# Fitting a nanobody to a phage terminase

The surface this nanobody covers is made of one face of a helix, a neighbouring strand and the loop between them. It belongs to the large terminase subunit of a Deinococcus phage, and it mixes hydrophobic side chains with polar and charged ones.

Target sequence: MQFVDAAPRAARRIRYWDRAATEVTKDSPDPDWTVGVLMAIADDGLIYIEDVVRFRGGPLTVEQMILATAEMDHQTYGLNVTIGIEQDPGSAGKSDAANYVRLLSRFNVRVFPVSKAKVVRFGPFSAQAEGKNVRIKRADWNEAYLRTLEKFPTPGVHDDDVDATSGAYNALKDTPQPKPRAAAAQLGPGSLD

Starting nanobody: QVQLQESGGGLVQAGGSLRLSCAASGNTFSDNVMGWYRQAPGKEREFVAAIASYGYARYADSVKGRFTISRDNAKNTVYLQMNSLKPEDTAVYYCASRLVKYWGQGTQVTVSS

Modelled complex:
């Protein structure tokens, strides 16, 4: 993975959330993490991991930290960042996702159902990484993030960063690229405003 | 019902420090994510910092390293320590509970050059 100081500002972006609303307790001392991956795909096809938010907490904490992150991303990108909410199967998953759509209605929020095994979901992203198409923004989260990706798949090791990365990439593939303006098409990738 | 009262704002020279306080009244303070927002004249209200009940905190990039959010759950109080203040930090600062759901009336911070 190649490290960079910044991604192009004009790119397709998603903050994709893999949520885990379980508090640390005596009976559950190592619950899954909530992870929010900020990923961008530039017009030349390069993929940037711009930020990884990683924390634990109960449902209220998760909801409020997702909202805080949405506010921060909005301050930087306006509506030119999609908030991806993973929808678990079943009626409870649908109800939970609907709550987040209502909470985040000021933002560009979209729901993404999950139905495939984690290894299958990671395949498309790992192919891009093998192809040297992935860049990582230098930040404090880099070491922990890359360690998690390098260990996948390992029984008994948390893979929440992998799930969020897979989801972010697969969701961006499903997002239509903005059509360039006729004049902007002559200027090259990432010239949208 | 949650009521929020900010204090500690004022006029300070660039490079100086201020500590804002927010006293909360009402139920369930210890469960809420508490935060600070600010609004400069002519600009949209922007996120500054948030803190979970057990101390996990997030900061806007513009204040990271200069501002520290903290909370005292026994006193139902959240704080914002603001160091290395810049004129760009001039704004009305709002305390929030459950972030955007409950707001205080705000406290003015003015940073002179």
């Amino acid at each position: 993975m190649q490290f960079v100081d910044a991604a192009p500002r004009a790119a397709r972006r998603i903050r994709y959330w893999d949520r885990a609303a379980t508090e640390v307790t005596k009976d559950s001392p190592d619950p899954d993490w909530t992870v929010g991956v900020l990923m961008a795909i530039a017009d030349d096809g390069l993929i940037y991991i711009e930020d990884v938010v990683r924390f634990r907490g109960g449902p209220l904490t998760v909801e409020q930290m997702i909202l805080a992150t949405a506010e921060m991303d909005h301050q930087t990108y306006g509506l030119n960042v999609t908030i991806g909410i993973e929808q678990d199967p079943g009626s409870a998953g649908k109800s939970d996702a609907a709550n987040y759509v209502r909470l985040l209605s000021r933002f560009n929020v979209r729901v993404f159902p999950v139905s495939k095994a984690k290894v299958v979901r990671f395949g498309p992203f790992s192919a891009q990484a093998e192809g040297k198409n992935v860049r990582i923004k230098r930040a404090d989260w880099n070491e922990a993030y890359l360690r998690t990706l390098e260990k996948f798949p390992t029984p008994g090791v948390h893979d929440d960063d992998v799930d969020a990365t897979s989801g972010a990439y697969n969701a961006l593939k499903d997002t239509p690229q903005p059509k360039p303006r006729a004049a902007a098409a002559q200027l090259g990738p990432g010239s949208l405003d | 019902q949650v009521q929020l009262q900010e204090s500690g704002g004022g006029l300070v020279q660039a490079g100086g420090s201020l500590r804002l306080s927010c006293a909360a009244s009402g139920n369930t303070f210890s469960d809420n994510v508490m935060g600070w927002y600010r609004q400069a004249p002519g600009k949209e209200r922007e996120f500054v910092a948030a803190i979970a009940s057990y101390g996990y905190a997030r900061y806007a990039d513009s204040v990271k390293g200069r501002f520290t959010i903290s909370r005292d759950n026994a006193k139902n109080t959240v704080y914002l320590q603001m160091n290395s203040l810049k004129p760009e930090d001039t704004a009305v600062y709002y305390c929030a509970s459950r972030l955007v759901k409950y707001w205080g009336q705000g406290t003015q911070v003015t940073v002179s050059s």

Every structure and outcome here is a computed prediction, and no binding has been measured. Residues are numbered sequentially along each chain, without an antibody numbering scheme. Each round edits the working design, the best so far, and is compared with it.

## The helix face

Problem: Round 1 makes Leu99His in CDR3, the nanobody's third binding loop. What does a polar ring do here?

Solution: It is expected to hurt badly. Leu99 rests against Gln64 and Ala68 of the target helix, and with histidine the model finds no reliable docking. The small, nonpolar alanine probably offers little to a ring that needs hydrogen-bond partners.

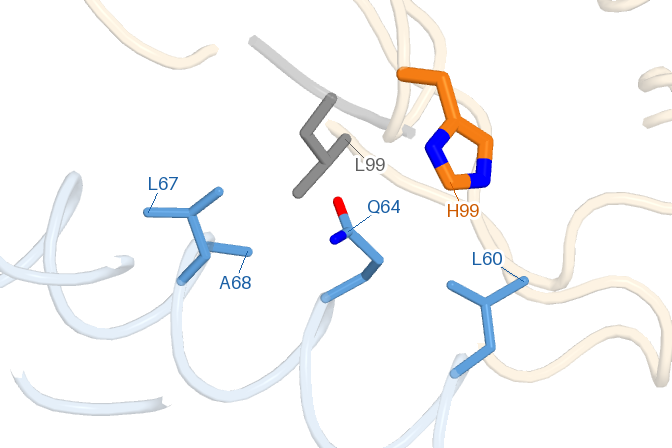
Leu99His overlaid on the earlier pose, with the old side chain in gray, the new one in orange and target Leu60, Gln64, Leu67 and Ala68 in blue. Only one of the repeated predictions is pictured each time, with dashes for its possible hydrogen bonds; the text follows the consensus of the predictions, so the two can differ.

Problem: How does Val33Met, in CDR1, fare in round 2?

Solution: The variant is predicted to bind far worse. Val33 sits against target Gln64, and the edit leaves the nanobody's placement uncertain. Both side chains are hydrophobic, so methionine's extra length is the likelier difficulty.

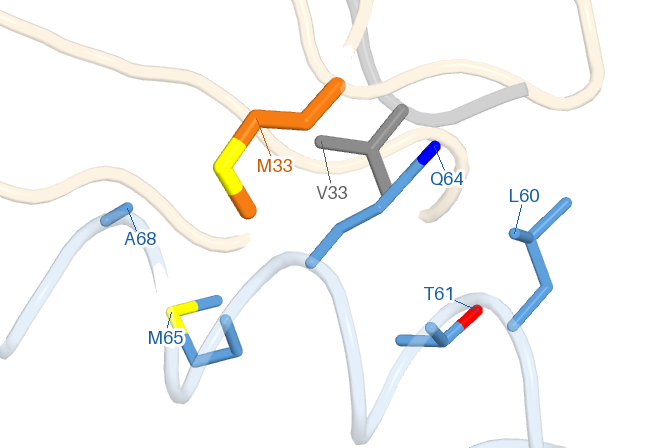
Val33Met beside target Thr61, Gln64 and Met65.

Problem: Round 3 tries Leu99Pro. How does proline compare with leucine?

Solution: It is predicted to be strongly deleterious. No dependable pose remains in place of leucine's fit on target Gln64 and Ala68. Proline has less reach and restricts the backbone, either of which could upset CDR3.

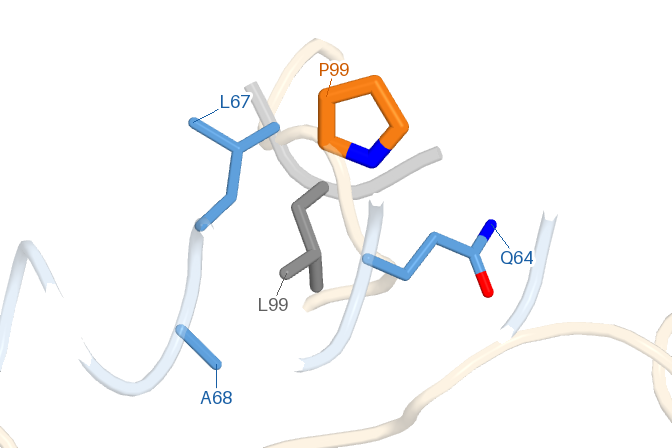
Leu99Pro with target Gln64, Leu67 and Ala68.

## Where strand meets helix

Problem: What follows from Ile51Phe/Tyr56His, both in CDR2, in round 4?

Solution: This is a much poorer predicted binder, with no settled pose. Before the edits, Ile51 only grazes target Met65, while Tyr56 lies on target Phe55 and Met65. Histidine may cover that hydrophobic pair less well, or phenylalanine may crowd its own loop.

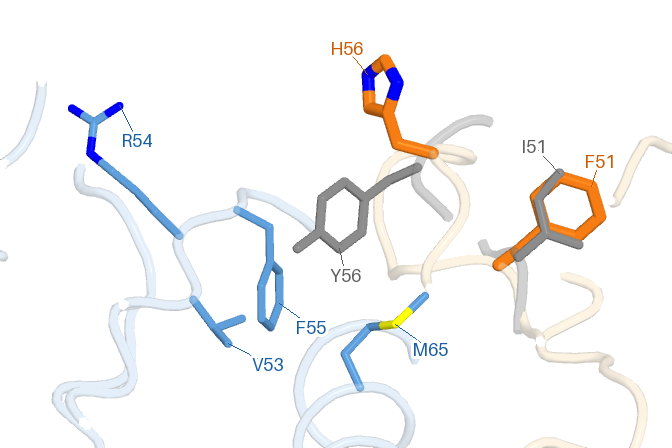
Ile51Phe/Tyr56His laid onto the earlier pose, near target Val53, Arg54, Phe55 and Met65.

Problem: Round 5 stays in CDR2 with Tyr56Leu/Arg58Asp. What is the effect?

Solution: The pair is predicted to destabilize the complex severely. Arg58 lies along target Val53 and Met72 and hydrogen-bonds to target Thr69. Aspartate is shorter and opposite in charge, and the Tyr56 ring goes at the same time, so either edit could explain the uncertain docking.

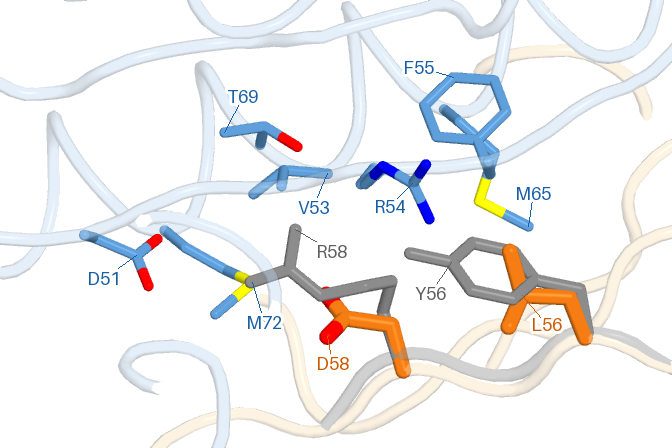
Tyr56Leu/Arg58Asp overlaid on the earlier pose, with target Val53, Phe55, Met65, Thr69 and Met72.

Problem: What happens in round 6, when Val33Gln/Arg98Ile changes CDR1 and CDR3 together?

Solution: The edits are expected to hurt greatly. Both original residues touch target Gln64, and the variant cannot be placed reliably. Glutamine, like methionine, lengthens position 33, which fits the idea of limited room, although Ile98 may share the blame.

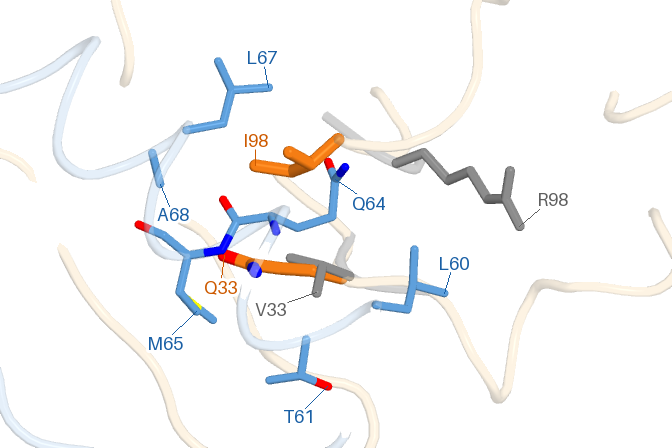
Val33Gln/Arg98Ile on the earlier pose, facing target Leu60, Thr61, Gln64 and Ala68.

## The target loop and the nearby helix

Problem: Round 7 turns two CDR2 tyrosines into acids with Tyr54Asp/Tyr59Asp. How does the complex respond?

Solution: The variant is predicted to bind better and becomes the working design. Tyr54 leans on target Arg56 and Gly57 and hydrogen-bonds to the arginine's backbone, whereas Asp54 only brushes that arginine. Position 59 hardly touches target Met72 before or after. Binder Glu46 also loses its contact with target Gln75, and binder Arg58 with target Val53. These losses do not explain the gain, though attraction between Asp54 and the positive target Arg56 might contribute.

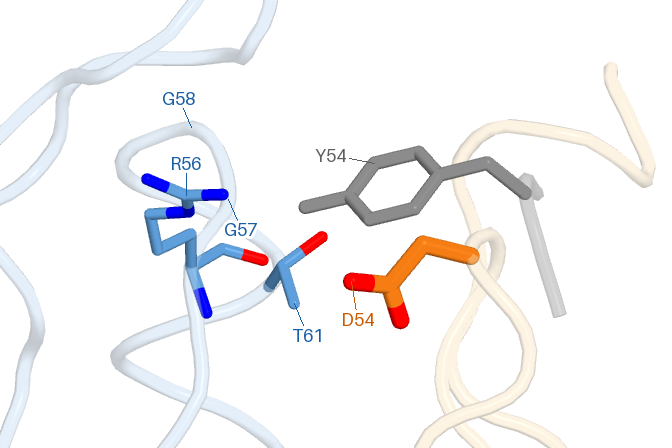
Tyr54Asp next to target Arg56, Gly57, Gly58 and Thr61.

Problem: In round 8, Asp31Trp/Leu99Ser enlarges a CDR1 residue and shrinks one in CDR3. What results?

Solution: Predicted binding is far worse, and the pose becomes unreliable. Asp31 only skims target Leu60, Thr61 and Gln64, while Leu99 covers target Ala68. Losing that hydrophobic cover fits the earlier results at position 99, but the bulky tryptophan could also interfere.

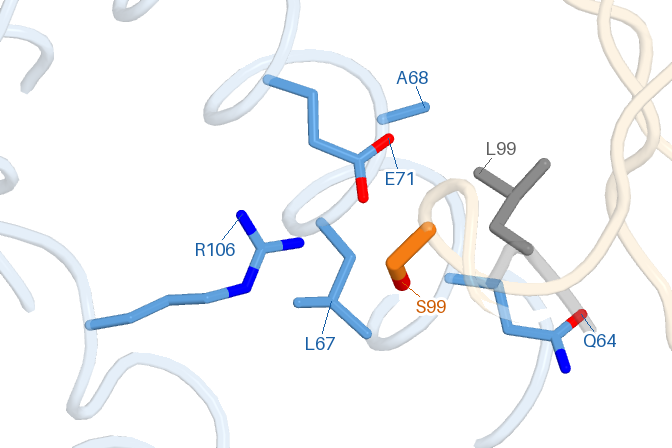
Leu99Ser with target Gln64, Leu67, Ala68 and Glu71.

## Along the strand

Problem: What does Tyr56Ser do on its own in round 9?

Solution: It is predicted to be deleterious. In the working design, Tyr56 spans target Val53, Arg54, Phe55 and Met65 and hydrogen-bonds to the backbone of that Arg54. Serine keeps a hydroxyl but scarcely reaches the surface. Binder Arg58 regains contact with target Val53, apparently too little to compensate.

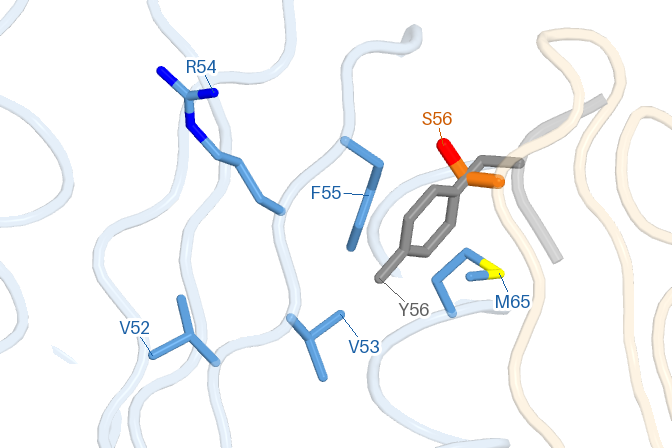
Tyr56Ser against target Val53, Arg54, Phe55 and Met65.

Problem: Round 10 goes larger with Tyr56Trp. How does a double ring fare?

Solution: It is expected to hurt a great deal, leaving no trustworthy pose. Tryptophan is aromatic, but it is wider and lacks tyrosine's hydroxyl. It probably cannot reproduce both the fit against the target strand and the backbone hydrogen bond.

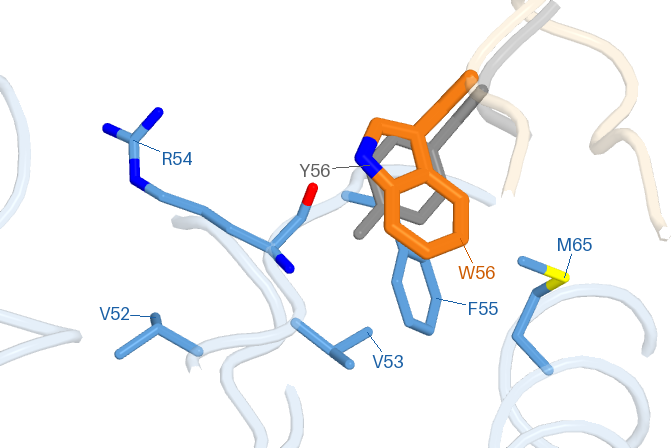
Tyr56Trp beside target Val52 through Phe55, and Met65.

Problem: What about Tyr56Leu/Arg58His in round 11?

Solution: It makes a far poorer predicted binder, with no clear docking. Arg58 now forms a salt bridge with target Asp51 and rests on target Met72, despite the like charge of target Arg15 nearby. Histidine, shorter and mostly neutral, is unlikely to keep that bridge, and leucine cannot make tyrosine's hydrogen bond.

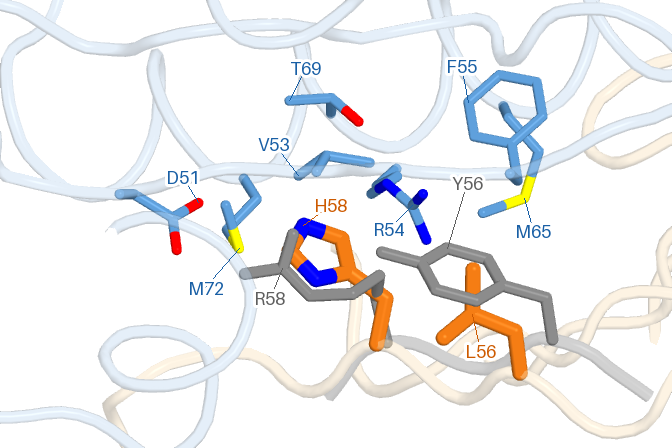
Tyr56Leu/Arg58His among target Asp51, Phe55, Met65 and Met72.

## Around the start of the helix

Problem: Round 12 reverses a CDR3 charge with Arg98Asp. Which way does it go?

Solution: It is predicted to stabilize the complex and is carried forward. Arg98 presses on target Gln64, while aspartate makes only glancing contact, so packing does not account for the improvement. A shorter or negative side chain may simply suit this loop better.

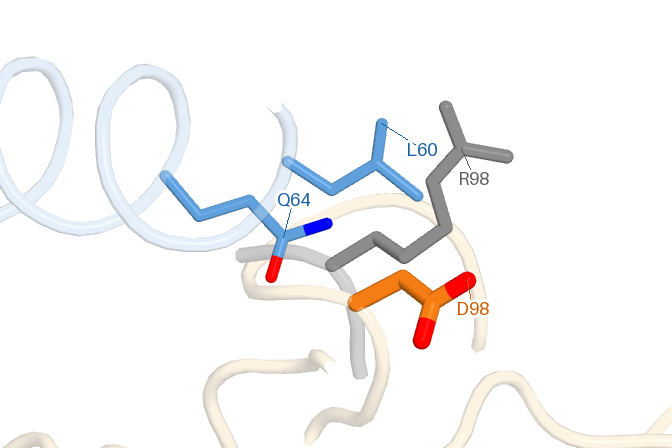
Arg98Asp near target Leu60 and Gln64.

Problem: What does Asn32Tyr/Asp54Ile, across CDR1 and CDR2, bring in round 13?

Solution: It is predicted to be highly deleterious, and the docking becomes doubtful. Asn32 lightly touches target Thr61 and Gln64, as Asp54 does target Arg56. Such faint contacts explain little, though added bulk at 32 or lost charge at 54 could be responsible.

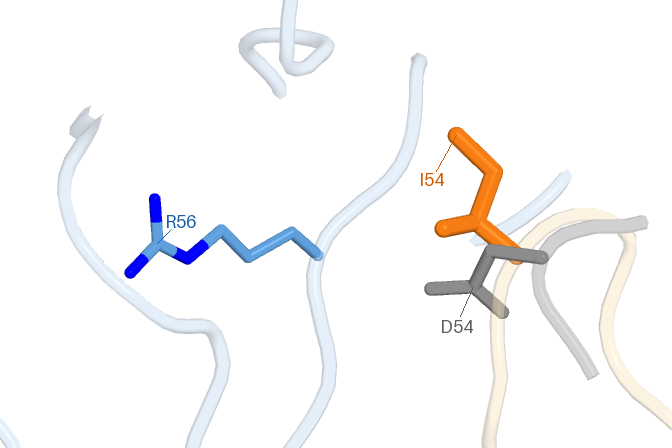
Asp54Ile superimposed on the earlier pose, beside target Arg56.

Problem: Round 14 trims two CDR2 side chains with Ala52Gly/Asp54Ser. What changes?

Solution: The variant is predicted to bind worse. Ala52 grazes target Thr61 and Met65, glycine grazes only the methionine, and Ser54 stays loosely beside target Arg56. Binder Asp31 gains hydrogen bonds to target Leu60 and Thr61, but binder Tyr56 loses its bond to the strand. A more flexible CDR2 or the missing charge may be the cause.

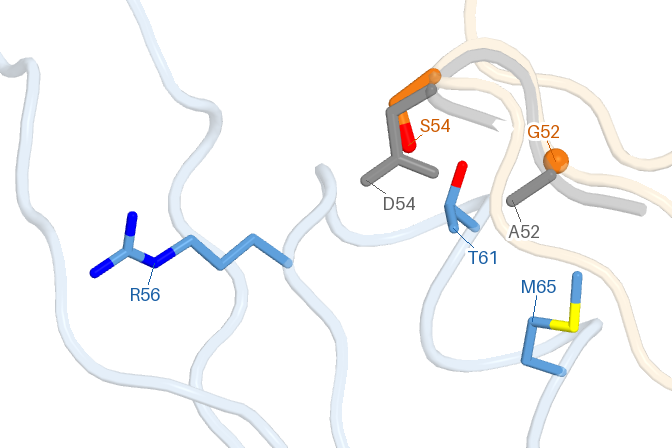
Ala52Gly/Asp54Ser with target Arg56, Thr61 and Met65.

## CDR1 and CDR2 across the site

Problem: How does Asp31Glu/Tyr56Asp perform in round 15?

Solution: It is predicted to destabilize the complex sharply, with no convincing pose. Asp31 hydrogen-bonds to target Thr61 and sits near the like-charged target Glu23, so a longer acid might add repulsion. At 56, a short, charged group replaces the ring covering target Phe55 and Met65, probably a poor match for those greasy partners.

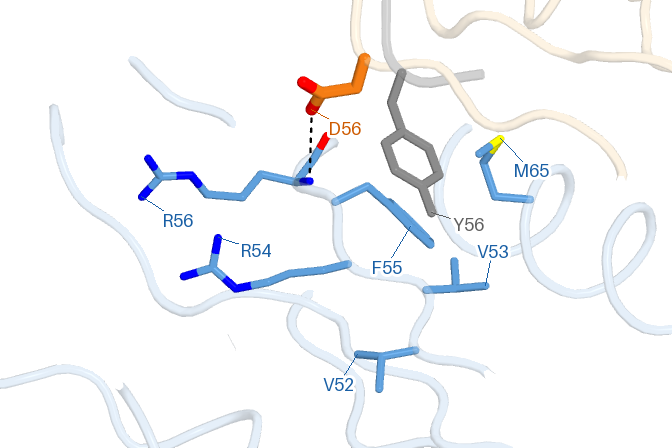
Tyr56Asp facing target Val53, Arg54, Phe55 and Met65.

Problem: Round 16 puts the opposite charge at 56, with Asp31Glu/Tyr56Arg. What is the outcome?

Solution: This too is expected to hurt severely, and the placement is again unresolved. Arginine has length but may not match the way tyrosine's ring lies on the strand. Because both rounds include Glu31, neither isolates the effect of charge at 56.

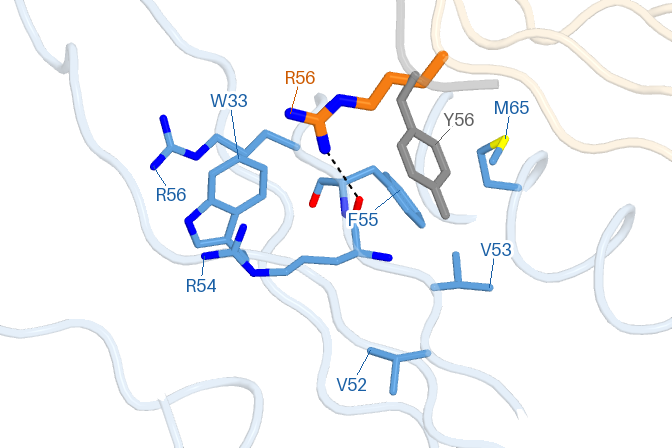
Tyr56Arg with target Trp33, Arg54, Phe55, Arg56 and Met65.

Problem: What do two leucines, Phe29Leu/Tyr56Leu, do in round 17?

Solution: They yield a poorer predicted binder. Leu29 reaches target Leu60, where Phe29 has no steady contact, and binder Asp31 and Arg58 gain contacts with the helix. Leu56 still covers target Phe55 and Met65 but gives up target Val53, Arg54 and the backbone hydrogen bond. Hydrophobic cover alone seems insufficient here. The larger setbacks when Tyr56Leu accompanies an Arg58 edit also hint that this arginine matters.

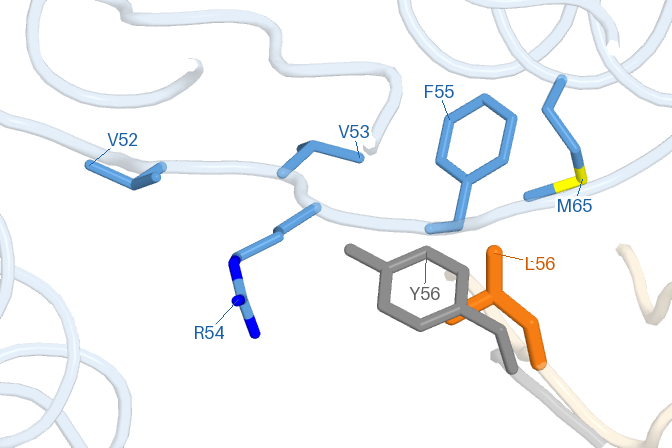
Tyr56Leu alongside target Val53, Arg54, Phe55 and Met65.

Problem: Round 18 combines Phe29Tyr/Ala52Ile. How do an added hydroxyl and a branched side chain fare?

Solution: The pair is predicted to be beneficial and is kept. Ala52 hardly reaches target Thr61 and Met65, whereas isoleucine nestles against both and against target Phe55. Binder Asp31 gains contact with target Leu60 and a backbone hydrogen bond to target Thr61, and binder Arg58 bonds to the backbone of target Val52. Filling a hydrophobic gap is a plausible explanation, although Tyr29, still without steady target contact, could help indirectly.

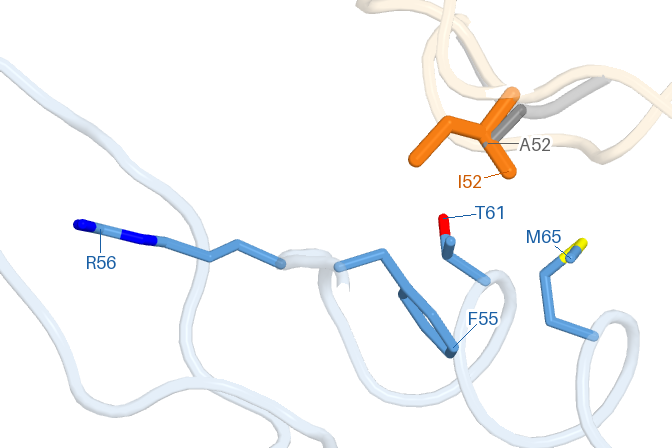
Ala52Ile among target Phe55, Arg56, Thr61 and Met65.

## The whole interface

The best design overall carries Phe29Tyr/Ala52Ile/Tyr54Asp/Tyr59Asp/Arg98Asp. It is predicted to bind far better than the starting nanobody, and its interface is modelled with confidence.

Final nanobody: QVQLQESGGGLVQAGGSLRLSCAASGNTYSDNVMGWYRQAPGKEREFVAAIISDGYARDADSVKGRFTISRDNAKNTVYLQMNSLKPEDTAVYYCASDLVKYWGQGTQVTVSS

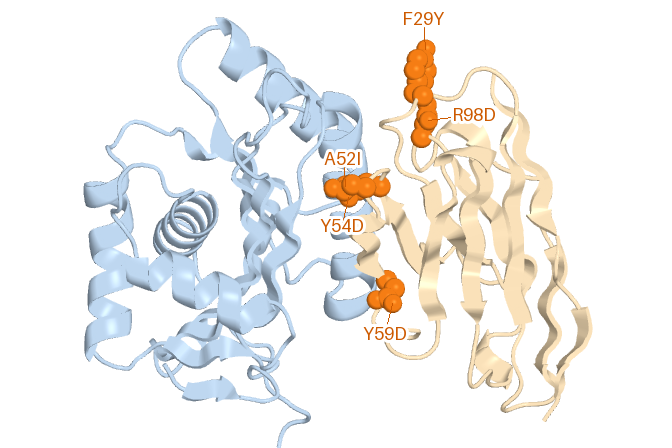
The final complex, with the target in pale blue, the binder in pale orange and the side chains that differ from the start as orange spheres.

The predictions favor a binder that covers target Phe55 and Met65 and anchors itself to the adjoining strand. Binder Tyr56 does both, and every variant that replaces it fares worse. Beside it, a branched hydrophobic residue at 52 appears to fill the space between strand and helix, while a long, positive Arg58 reaches target Asp51 and Met72.

Along the helix, the predictions favor a compact Val33 and a nonpolar Leu99 on the binder, both meeting target Gln64. The nanobody's framework extends this contact, with Tyr37 on target Glu71 and Phe47 on target Ala68 and Met72, though neither is tested by an edit. At the margins, aspartate is favored at binder position 98, and at 54 and 59 as a pair, despite little direct contact.

The edits to avoid are those that lengthen position 33, put a polar residue or proline at 99, or replace Tyr56. Giving up Arg58 or Asp54 also looks risky, although that evidence comes only from paired edits.